Client: The target is an MmcQ/YjbR family DNA-binding protein from Pseudomonadota, and the binder is a 91-residue minibinder. Here are the starting sequences.
Target sequence: MKKPATARKSTTKGVTAADLRKIALSFPEALEKSSYGRPAFFIGKKFFTRHRADDDSLVFIVDGIEQRDMMLELDPKTYFITEHYRNYPSVLVRMDAITMGELRTMLERRFRAIAPKSLLKTLAATAETADVPQKMKARPAPRTRKTARG
Starting binder sequence: SVLALLREALRKLEASGRRFPFTRRLVQRFIYYYYRNGGDPGDYYERYRAPADEDAAADADYYYYDGYYYRRRRLTESDVEYLLFLLRQRQ

Here is the predicted structure of the unmutated complex.
Amino acid sequence: MKKPATARKSTTKGVTAADLRKIALSFPEALEKSSYGRPAFFIGKKFFTRHRADDDSLVFIVDGIEQRDMMLELDPKTYFITEHYRNYPSVLVRMDAITMGELRTMLERRFRAIAPKSLLKTLAATAETADVPQKMKARPAPRTRKTARG
Amino acid sequence: SVLALLREALRKLEASGRRFPFTRRLVQRFIYYYYRNGGDPGDYYERYRAPADEDAAADADYYYYDGYYYRRRRLTESDVEYLLFLLRQRQ
Repeated sequence: MKKPATARKSTTKGVTAADLRKIALSFPEALEKSSYGRPAFFIGKKFFTRHRADDDSLVFIVDGIEQRDMMLELDPKTYFITEHYRNYPSVLVRMDAITMGELRTMLERRFRAIAPKSLLKTLAATAETADVPQKMKARPAPRTRKTARG
Repeated sequence: SVLALLREALRKLEASGRRFPFTRRLVQRFIYYYYRNGGDPGDYYERYRAPADEDAAADADYYYYDGYYYRRRRLTESDVEYLLFLLRQRQ
């Protein structure tokens, strides 16, 4: 870890395996599993991301193939795929090209996409959302008979 | 709003000339769907083929029909803010 850790680090290209591990494990319920020499990160039971040693890339599942193709168009120096991923909504991310800020943003979005709803609800309750309180919107209406608390 | 963010994204893409034709068409399509659905971001279904490996199998938010997997999606402000974030990296 480098002490000056100024804004330059968040915009400098290049992320190490140690950077990835530290950030990935900082998320709630994050854990690292190793399977036959292939370490991977999970949020609970859901796949989060993993490092590919062969090409020094990260595997990310994104929202869809069109989003993946958009990323390939916007920054082909950072984002790519192999034939294996052609028909799946995954993108590979070159670790020597991505910035720390981009990595954090991608991990945060993946986390919100796969984290259990109960965990997200707990985090929202402790984090004080600025402008859109979830509960004011009647959120999951189907549990109204459970509104005993309200 | 989603529409306001989509318009901002389209403006930035148009200012980039012809650099990102696929992304520009995608954003134009989202704006079209937004207006078609009465000014609200509507649900839509994204089609893709069956997952190919362990990375794919971990995400169970699909339904299967006629050889393809479909995932229901709703476009959010967060989705468009992420697109804008990616575009800013390329400006």
What does the binding site look like?

Consultant: It mixes greasy and charged patches. One target helix offers Glu66, Asp69, Met70, Glu73 and Leu74; another offers Glu102, Thr105, Arg109 and Arg112. Between them and beyond lie Asp63, Arg50 and a loop with His84, Tyr85, Asn87 and Tyr88. The structures here are computer models, and every effect on binding is a forecast from them, not a measurement.

Client: Take the mutant Pro21Phe/Phe22Ser/Tyr48Leu/Asp53Leu, built on the starting design. What is at stake?

Consultant: Pro21 only grazes target Glu73. Phe22, in the binder's second helix, lies against Glu66, Asp69 and Met70, and its backbone hydrogen-bonds to Glu73. Tyr48, on a strand, covers Ile65 and Pro89, while loop residue Asp53 hydrogen-bonds to His84. Computed binding goes down sharply, and the starting design remains the current lead. The model finds no reliable placement, so new contacts can't be read. Serine's small size at 22 may be one cost, but four substitutions share the result.

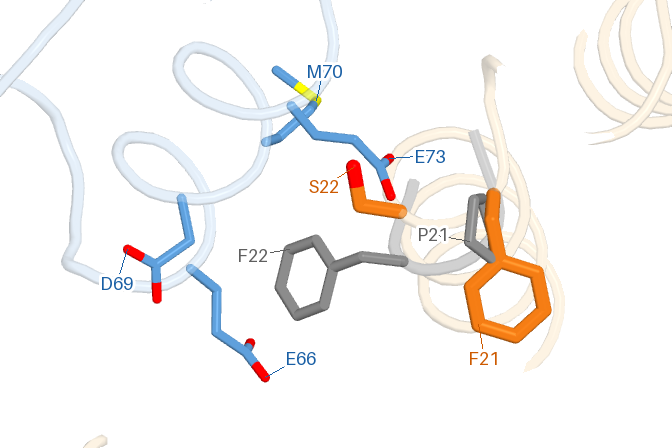
Close-up of Phe22Ser and Pro21Phe, laid onto the earlier design's pose, with the old side chains gray, the new ones orange and target residues Glu66, Asp69, Met70 and Glu73 blue. Dashes in these pictures mark polar contacts in a single prediction; a bond that most other predictions lack is treated as absent in the text.

Client: Next, Leu83Asn/Leu86Ser, on that same lead. Both sit in the binder's fourth helix.

Consultant: Leu83 rests on target Met70 and Leu86 on target Leu74, so both leucines serve greasy contacts. With polar residues there, the mutant is much less likely to bind, by the model, and the lead is unchanged. Its placement is too uncertain to show what Asn83 or Ser86 touches. The likely reason is polarity: neither side chain suits a greasy neighbor as leucine does.

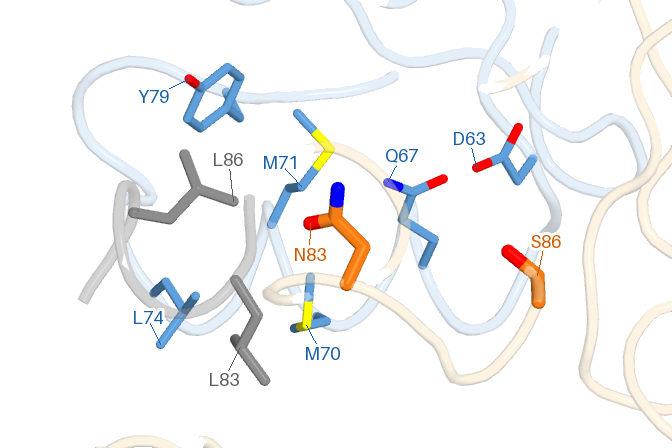
Close-up of Leu86Ser and Leu83Asn, laid onto the earlier design's pose, with target residues including Met70, Met71 and Leu74.

Client: What about Phe22Pro/Glu54Gln/Arg73Tyr/Asp79Thr, again on the starting design?

Consultant: Phe22 has the contacts already described. The other three carry charge: Glu54 forms salt bridges with target Arg38 and Arg50, Arg73 with Asp63, and Asp79 with Arg109, although Asp79 also sits near the like-charged Asp63. This mutant is predicted to destabilize the complex severely, so it is set aside. Again no dependable pose emerges. Losing three charged partners at once probably hurts, though Pro22 can't be cleared of blame.

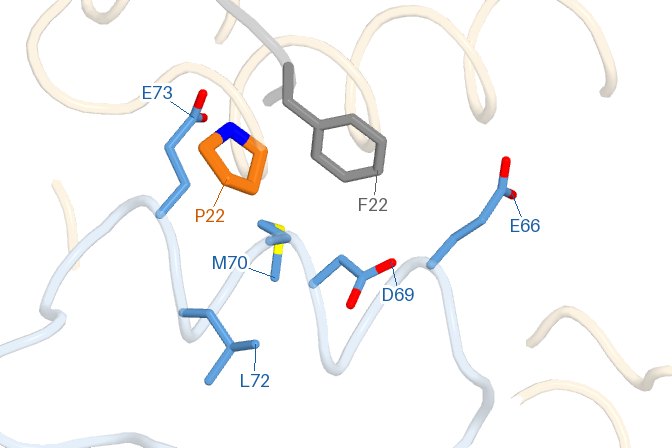
Close-up of Phe22Pro, laid onto the earlier design's pose, with target residues Glu66, Asp69, Met70, Leu72 and Glu73.

Client: And a gentler change at 22: Phe22Tyr/Arg49Gln, on the same lead?

Consultant: Arg49 is a loop residue lying against target Asn87. Here computed binding hardly moves, and the starting design stays in place. Tyr22 still covers Asp69 and Met70 and keeps its backbone hydrogen bond to Glu73, but gives up Glu66. Gln49 still meets Asn87. Tyrosine is aromatic and close to phenylalanine in size, which likely explains why the contact survives.

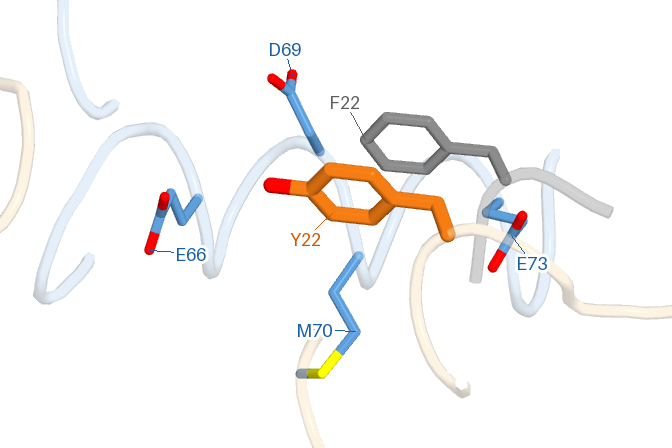
Close-up of Phe22Tyr, with target residues Glu66, Asp69, Met70 and Glu73.

Client: Consider Tyr48Ile/Arg90Met, still on the starting design. Arg90 is near the end of the fourth helix.

Consultant: Tyr48 covers target Ile65 and Pro89. Arg90 forms a salt bridge with Asp75, and its side chain hydrogen-bonds to the backbone of Leu74. By the model, the mutant is about as likely to bind as the lead, which is kept. The binder shifts: Ile48 has no lasting contact, Met90 moves onto Leu74, and Arg49 gains a hydrogen bond to Tyr88. Such new contacts may offset the lost ones.

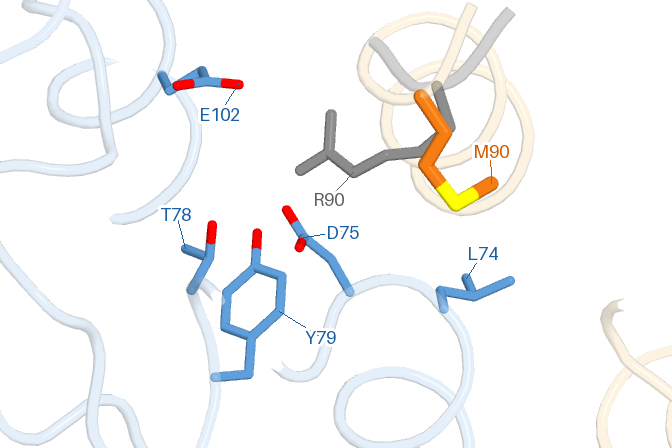
Close-up of Arg90Met, with target residues including Leu74, Asp75 and Glu102.

Client: Then Phe22Val/Arg73Lys, on the starting design. Lysine at least keeps the positive charge.

Consultant: It does, opposite target Asp63, where Arg73 has its salt bridge. Phe22 brings its contacts with Glu66, Asp69 and Met70. Even so, a large drop in computed binding follows, and the lead doesn't change. The pose is unreliable, so neither new contact can be judged. Valine is smaller than phenylalanine and not aromatic, which may leave Met70 poorly covered; the lysine's share is unknown.

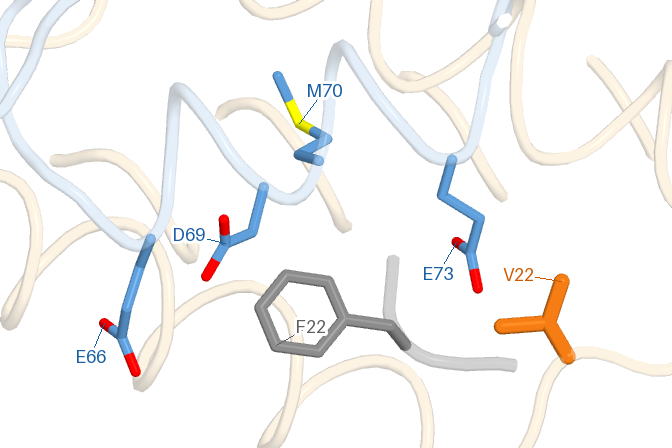
Close-up of Phe22Val, laid onto the earlier design's pose, with target residues Glu66, Asp69, Met70 and Glu73.

Client: Now Tyr34Ala/Phe85Tyr, on the starting design?

Consultant: Tyr34, in the second helix, has no steady contact with the target. Phe85, in the fourth, lies against target Glu102 and Thr105. The mutant is predicted to stabilize the complex, a clear gain, and becomes the current lead. Ala34 still touches nothing, Tyr85 keeps Thr105 but not Glu102, and the binder's Leu86 newly reaches Met71. These modest changes don't really explain the gain, nor do they say which substitution earns it.

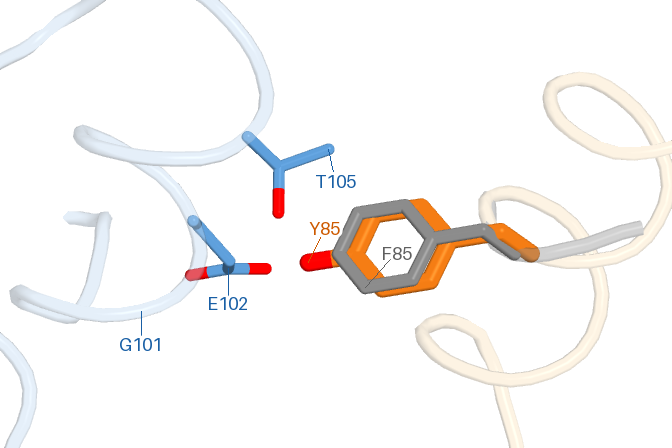
Close-up of Phe85Tyr, with target residues Gly101, Glu102 and Thr105.

Client: On that new lead, try Phe22Tyr/Arg49Gln/Ala50Ile/Ser78Asp.

Consultant: The first two are familiar. Ala50 is a loop residue just brushing target Asn87, and Ser78 starts the fourth helix, hydrogen-bonding to Arg109. Computed binding goes up clearly, and this mutant takes over as the current lead. Ile50 now covers Tyr88, Gln49 hydrogen-bonds to Asn87, and Asp78 forms salt bridges with Arg109 and Arg112. Acid facing two arginines is a plausible source of gain. Phe22Tyr/Arg49Gln alone changed little on the starting design, which hints at the other two without separating them.

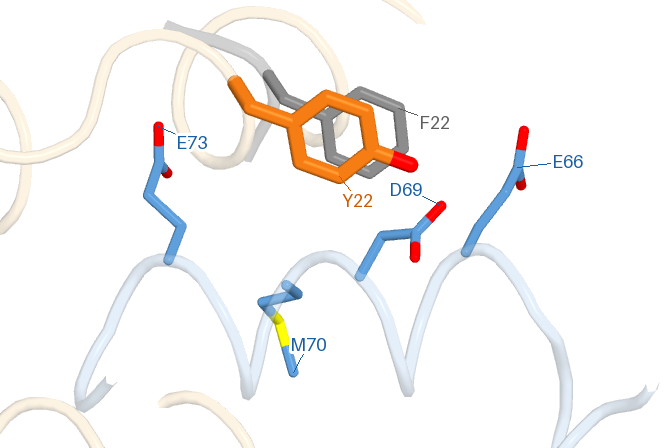
Close-up of Phe22Tyr, with target residues Glu66, Asp69, Met70 and Glu73.

Client: What if Ala34Tyr/Gln49Glu is applied to this lead?

Consultant: That restores the original Tyr34, at a position without target contact, and puts an acid where Gln49 hydrogen-bonds to target Asn87. The mutant is far less likely to bind, by the model, so the lead stands. Glu49 has no steady contact here, and the binder's Ile50 and Tyr48 both lose Tyr88. The contacts show a loosened loop but not which substitution loosens it.

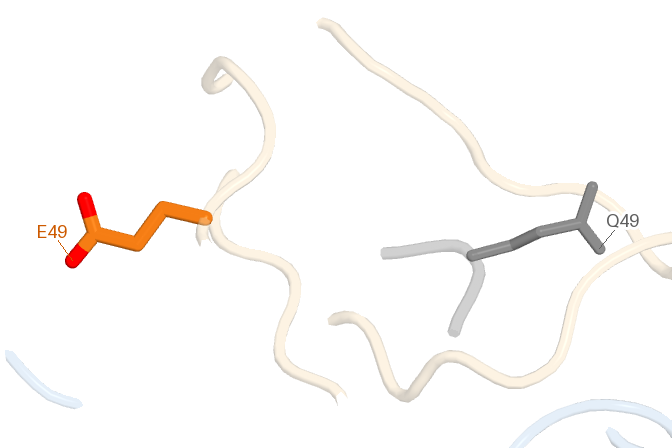
Close-up of Gln49Glu, with the old binder laid onto the new pose and no target residue close enough to be drawn.

Client: And Pro51Asp/Asp55Tyr/Ala56Leu/Asp59Gln, on the same lead?

Consultant: These run from the loop into the third helix. Pro51 touches target His84, Tyr85 and Tyr88; Asp55 forms a salt bridge with Arg50; Ala56 rests on Tyr88; Asp59 forms a salt bridge with Arg110. Making all four substitutions is predicted to destabilize the complex strongly, and the lead holds. The binder moves, and none of the four new residues keeps a steady contact. Removing the acids that face Arg50 and Arg110 is a likely contributor.

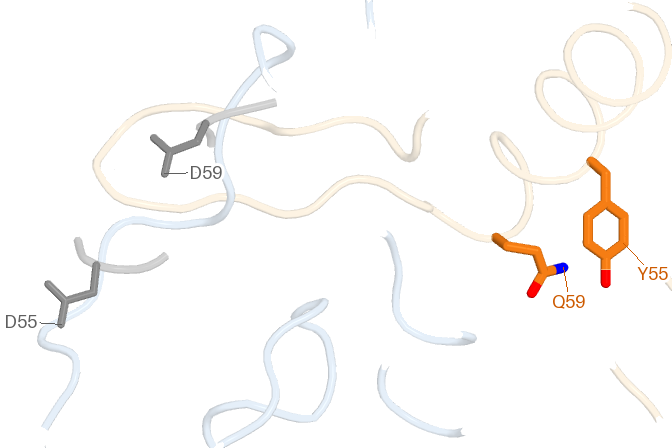
Close-up of Asp59Gln and Asp55Tyr, with the old binder laid onto the new pose and no target residue close enough to be drawn.

Client: How about Tyr22His/Gln49Phe, on that lead?

Consultant: Tyr22 covers target Asp69 and Met70, and Gln49 hydrogen-bonds to Asn87. Computed binding falls steeply, leaving the lead as it was. His22 keeps Asp69 and the backbone hydrogen bond to Glu73 but loses Met70. Phe49 still lies on Asn87, without the hydrogen bonds, and Pro51 lets go of His84 and Tyr85. A phenylalanine side chain can't hydrogen-bond, a probable part of the loss.

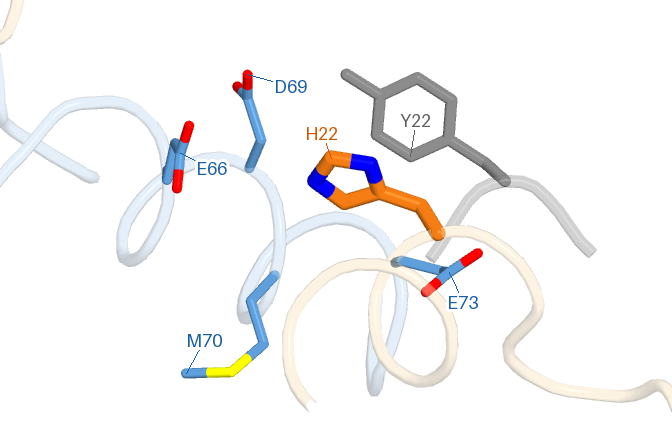
Close-up of Tyr22His, with target residues Glu66, Asp69, Met70 and Glu73.

Client: Gln49Glu comes up again, now as Ala15Arg/Gln49Glu on the same lead.

Consultant: Ala15 is in the first helix, away from the target, and Gln49 has its hydrogen bonds to Asn87. This time the mutant is more likely to bind, by the model, a clear improvement that makes it the current lead. Arg15 touches nothing on the target. Glu49 keeps every contact Gln49 had, and the backbone of the binder's Ala52 gains a hydrogen bond to His84. That contact may help, but the credit can't be divided.

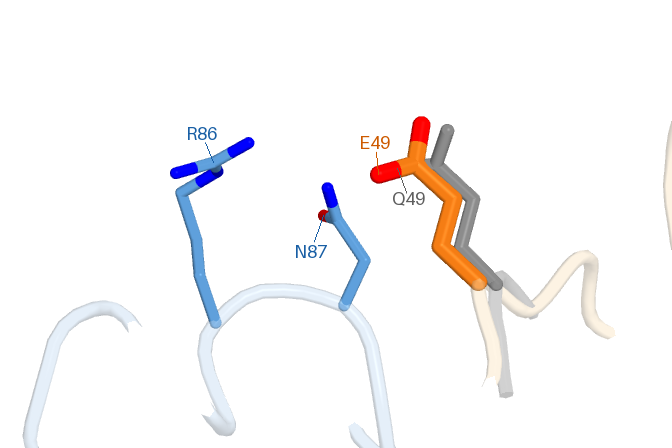
Close-up of Gln49Glu, with target residues Arg86 and Asn87.

Client: On this newest lead, what of Tyr22Leu/Leu26Glu/Tyr62Gln/Tyr82Asp?

Consultant: Tyr22 is as before. Leu26, one turn along the helix, rests on target Glu66; loop residue Tyr62 hydrogen-bonds to Tyr88; Tyr82, in the fourth helix, covers Met71, Thr105 and Arg109. The computed effect is a severe loss, and the lead is retained. With no trustworthy pose, the new contacts stay unknown. Glu26 would bring negative charge toward Glu66, one plausible problem among four.

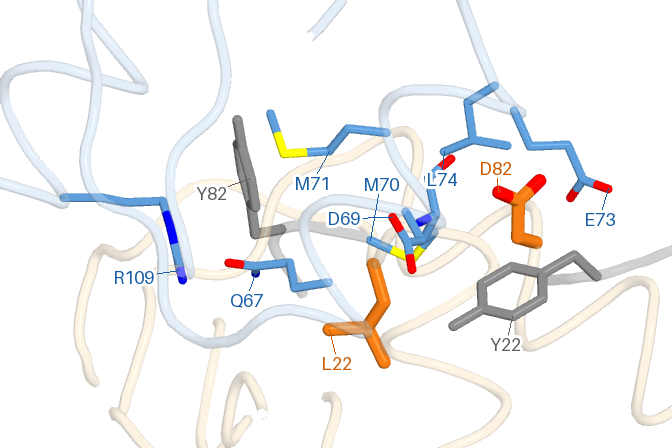
Close-up of Tyr82Asp and Tyr22Leu, laid onto the earlier design's pose, with target residues including Asp69, Met70, Met71 and Arg109.

Client: Phe30Tyr/Ile50Leu looks milder, on the same lead.

Consultant: Phe30, in the second helix, merely brushes target Glu66, and Ile50 covers Tyr88. Computed binding is essentially level, so the lead keeps its place. Tyr30 gains a hydrogen bond to Glu66, and Leu50 still covers Tyr88. Isoleucine and leucine are alike in size and greasiness, which fits the preserved contact. The added hydrogen bond brings no visible benefit.

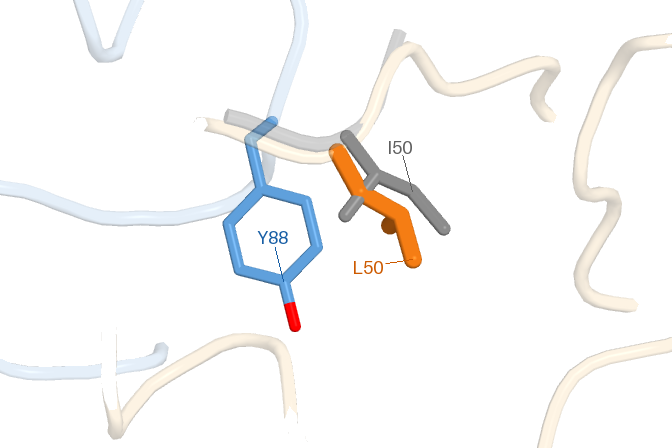
Close-up of Ile50Leu, with target residue Tyr88.

Client: Next, Leu26His/Pro51Gln/Ala52Tyr/Leu86Lys, on that lead?

Consultant: Leu26 rests on target Glu66, Pro51 on His84, Tyr85 and Tyr88, and Leu86 on Leu74 and Glu102, while Ala52's backbone hydrogen-bonds to His84. The mutant is predicted to destabilize the complex by a wide margin, and the lead remains. The model loses confidence in the placement, hiding any new contacts. Putting a charged lysine against greasy Leu74 is a possible cost, not an isolated one.

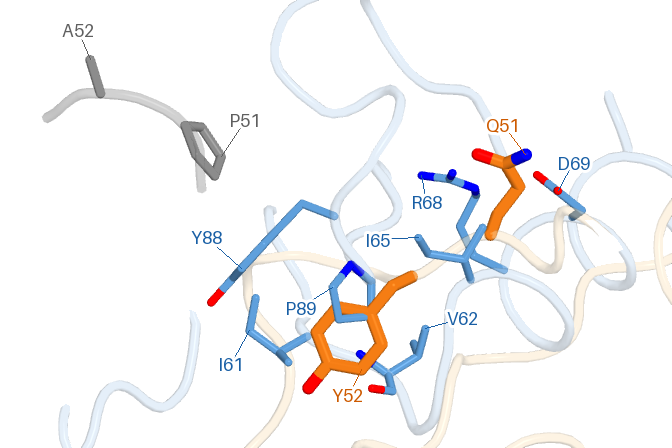
Close-up of Pro51Gln and Ala52Tyr, laid onto the earlier design's pose, with target residues including Ile61, Ile65, Tyr88 and Pro89.

Client: And Phe20Tyr/Glu49Gln, on the same lead?

Consultant: Phe20, just before the second helix, covers target Glu73 and Leu74; Glu49 hydrogen-bonds to Asn87. By the model, binding becomes much less likely, and the lead stays. Tyr20 keeps both its contacts. Gln49 only lies against Asn87, its hydrogen bonds gone, and Pro51 loses His84 and Tyr85. The visible damage is in the loop, though Tyr20 may still contribute.

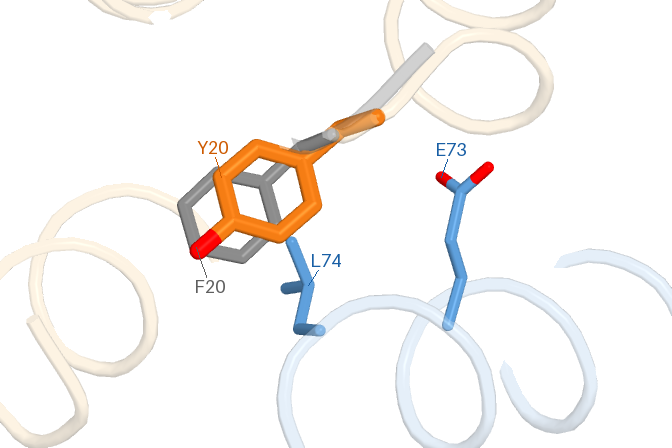
Close-up of Phe20Tyr, with target residues Glu73 and Leu74.

Client: What about Asp78His/Asp79Gly, on that lead?

Consultant: Both acids form salt bridges with target Arg109, and Asp78 also with Arg112. Computed binding drops heavily, so the lead is unchanged. His78 lies against Arg112, Gly79 barely meets Asp63 and Gln67, and the binder shifts. Losing two negative charges beside arginines is the likeliest reason.

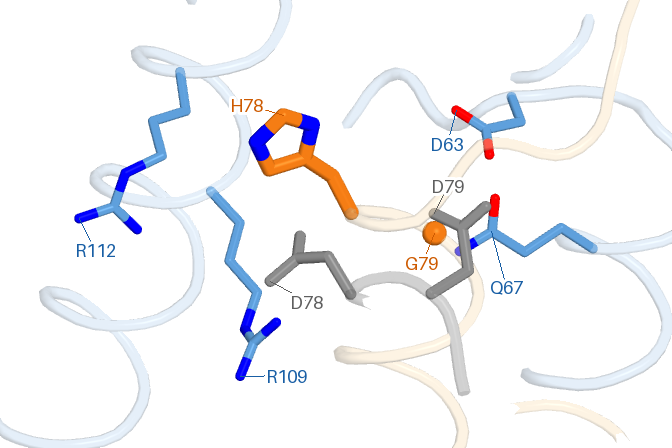
Close-up of Asp78His and Asp79Gly, with target residues Asp63, Gln67, Arg109 and Arg112.

Client: Which design stands at the end?

Consultant: The Ala15Arg/Gln49Glu mutant, which also carries Phe22Tyr, Tyr34Ala, Ala50Ile, Ser78Asp and Phe85Tyr. Its computed binding is far above the starting design's.
Final binder sequence: SVLALLREALRKLERSGRRFPYTRRLVQRFIYYAYRNGGDPGDYYERYEIPADEDAAADADYYYYDGYYYRRRRLTEDDVEYLLYLLRQRQ

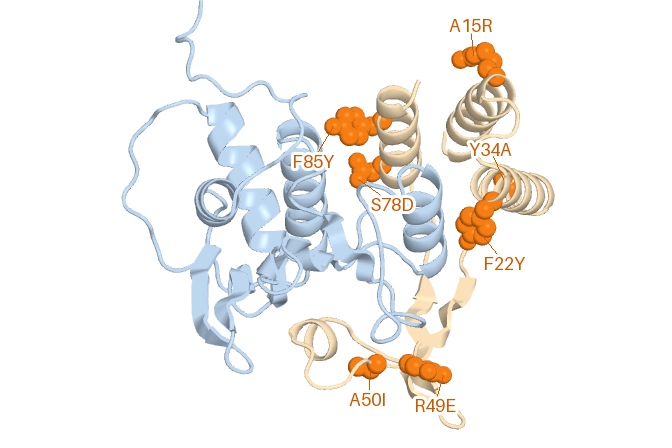
The whole final complex, with the target pale blue, the binder pale orange and the side chains that differ from the start as orange spheres.

Client: So what does this target want from a binder?

Consultant: The predictions favor a large aromatic at 22 against target Asp69 and Met70. Tyrosine and phenylalanine serve; serine, proline, valine, histidine and leucine appear only in losing mutants, always with other substitutions. They also favor leucines at 83 and 86, facing Met70 and Leu74, and acids at 78 and 79, facing Arg109 and Arg112.

In the loop, position 49 wants a side chain that hydrogen-bonds to Asn87. Glutamate does best beside Arg15 but fails beside Tyr34, so its surroundings matter. Isoleucine or leucine at 50 suits Tyr88, and Pro51, Asp55, Ala56 and Asp59 are best left alone as a group.

Tyr48 and Arg90 look more forgiving, since Ile48 and Met90 together cost little on the starting design. What to avoid is polar residues against the greasy patch, and the loss of acids that face arginines.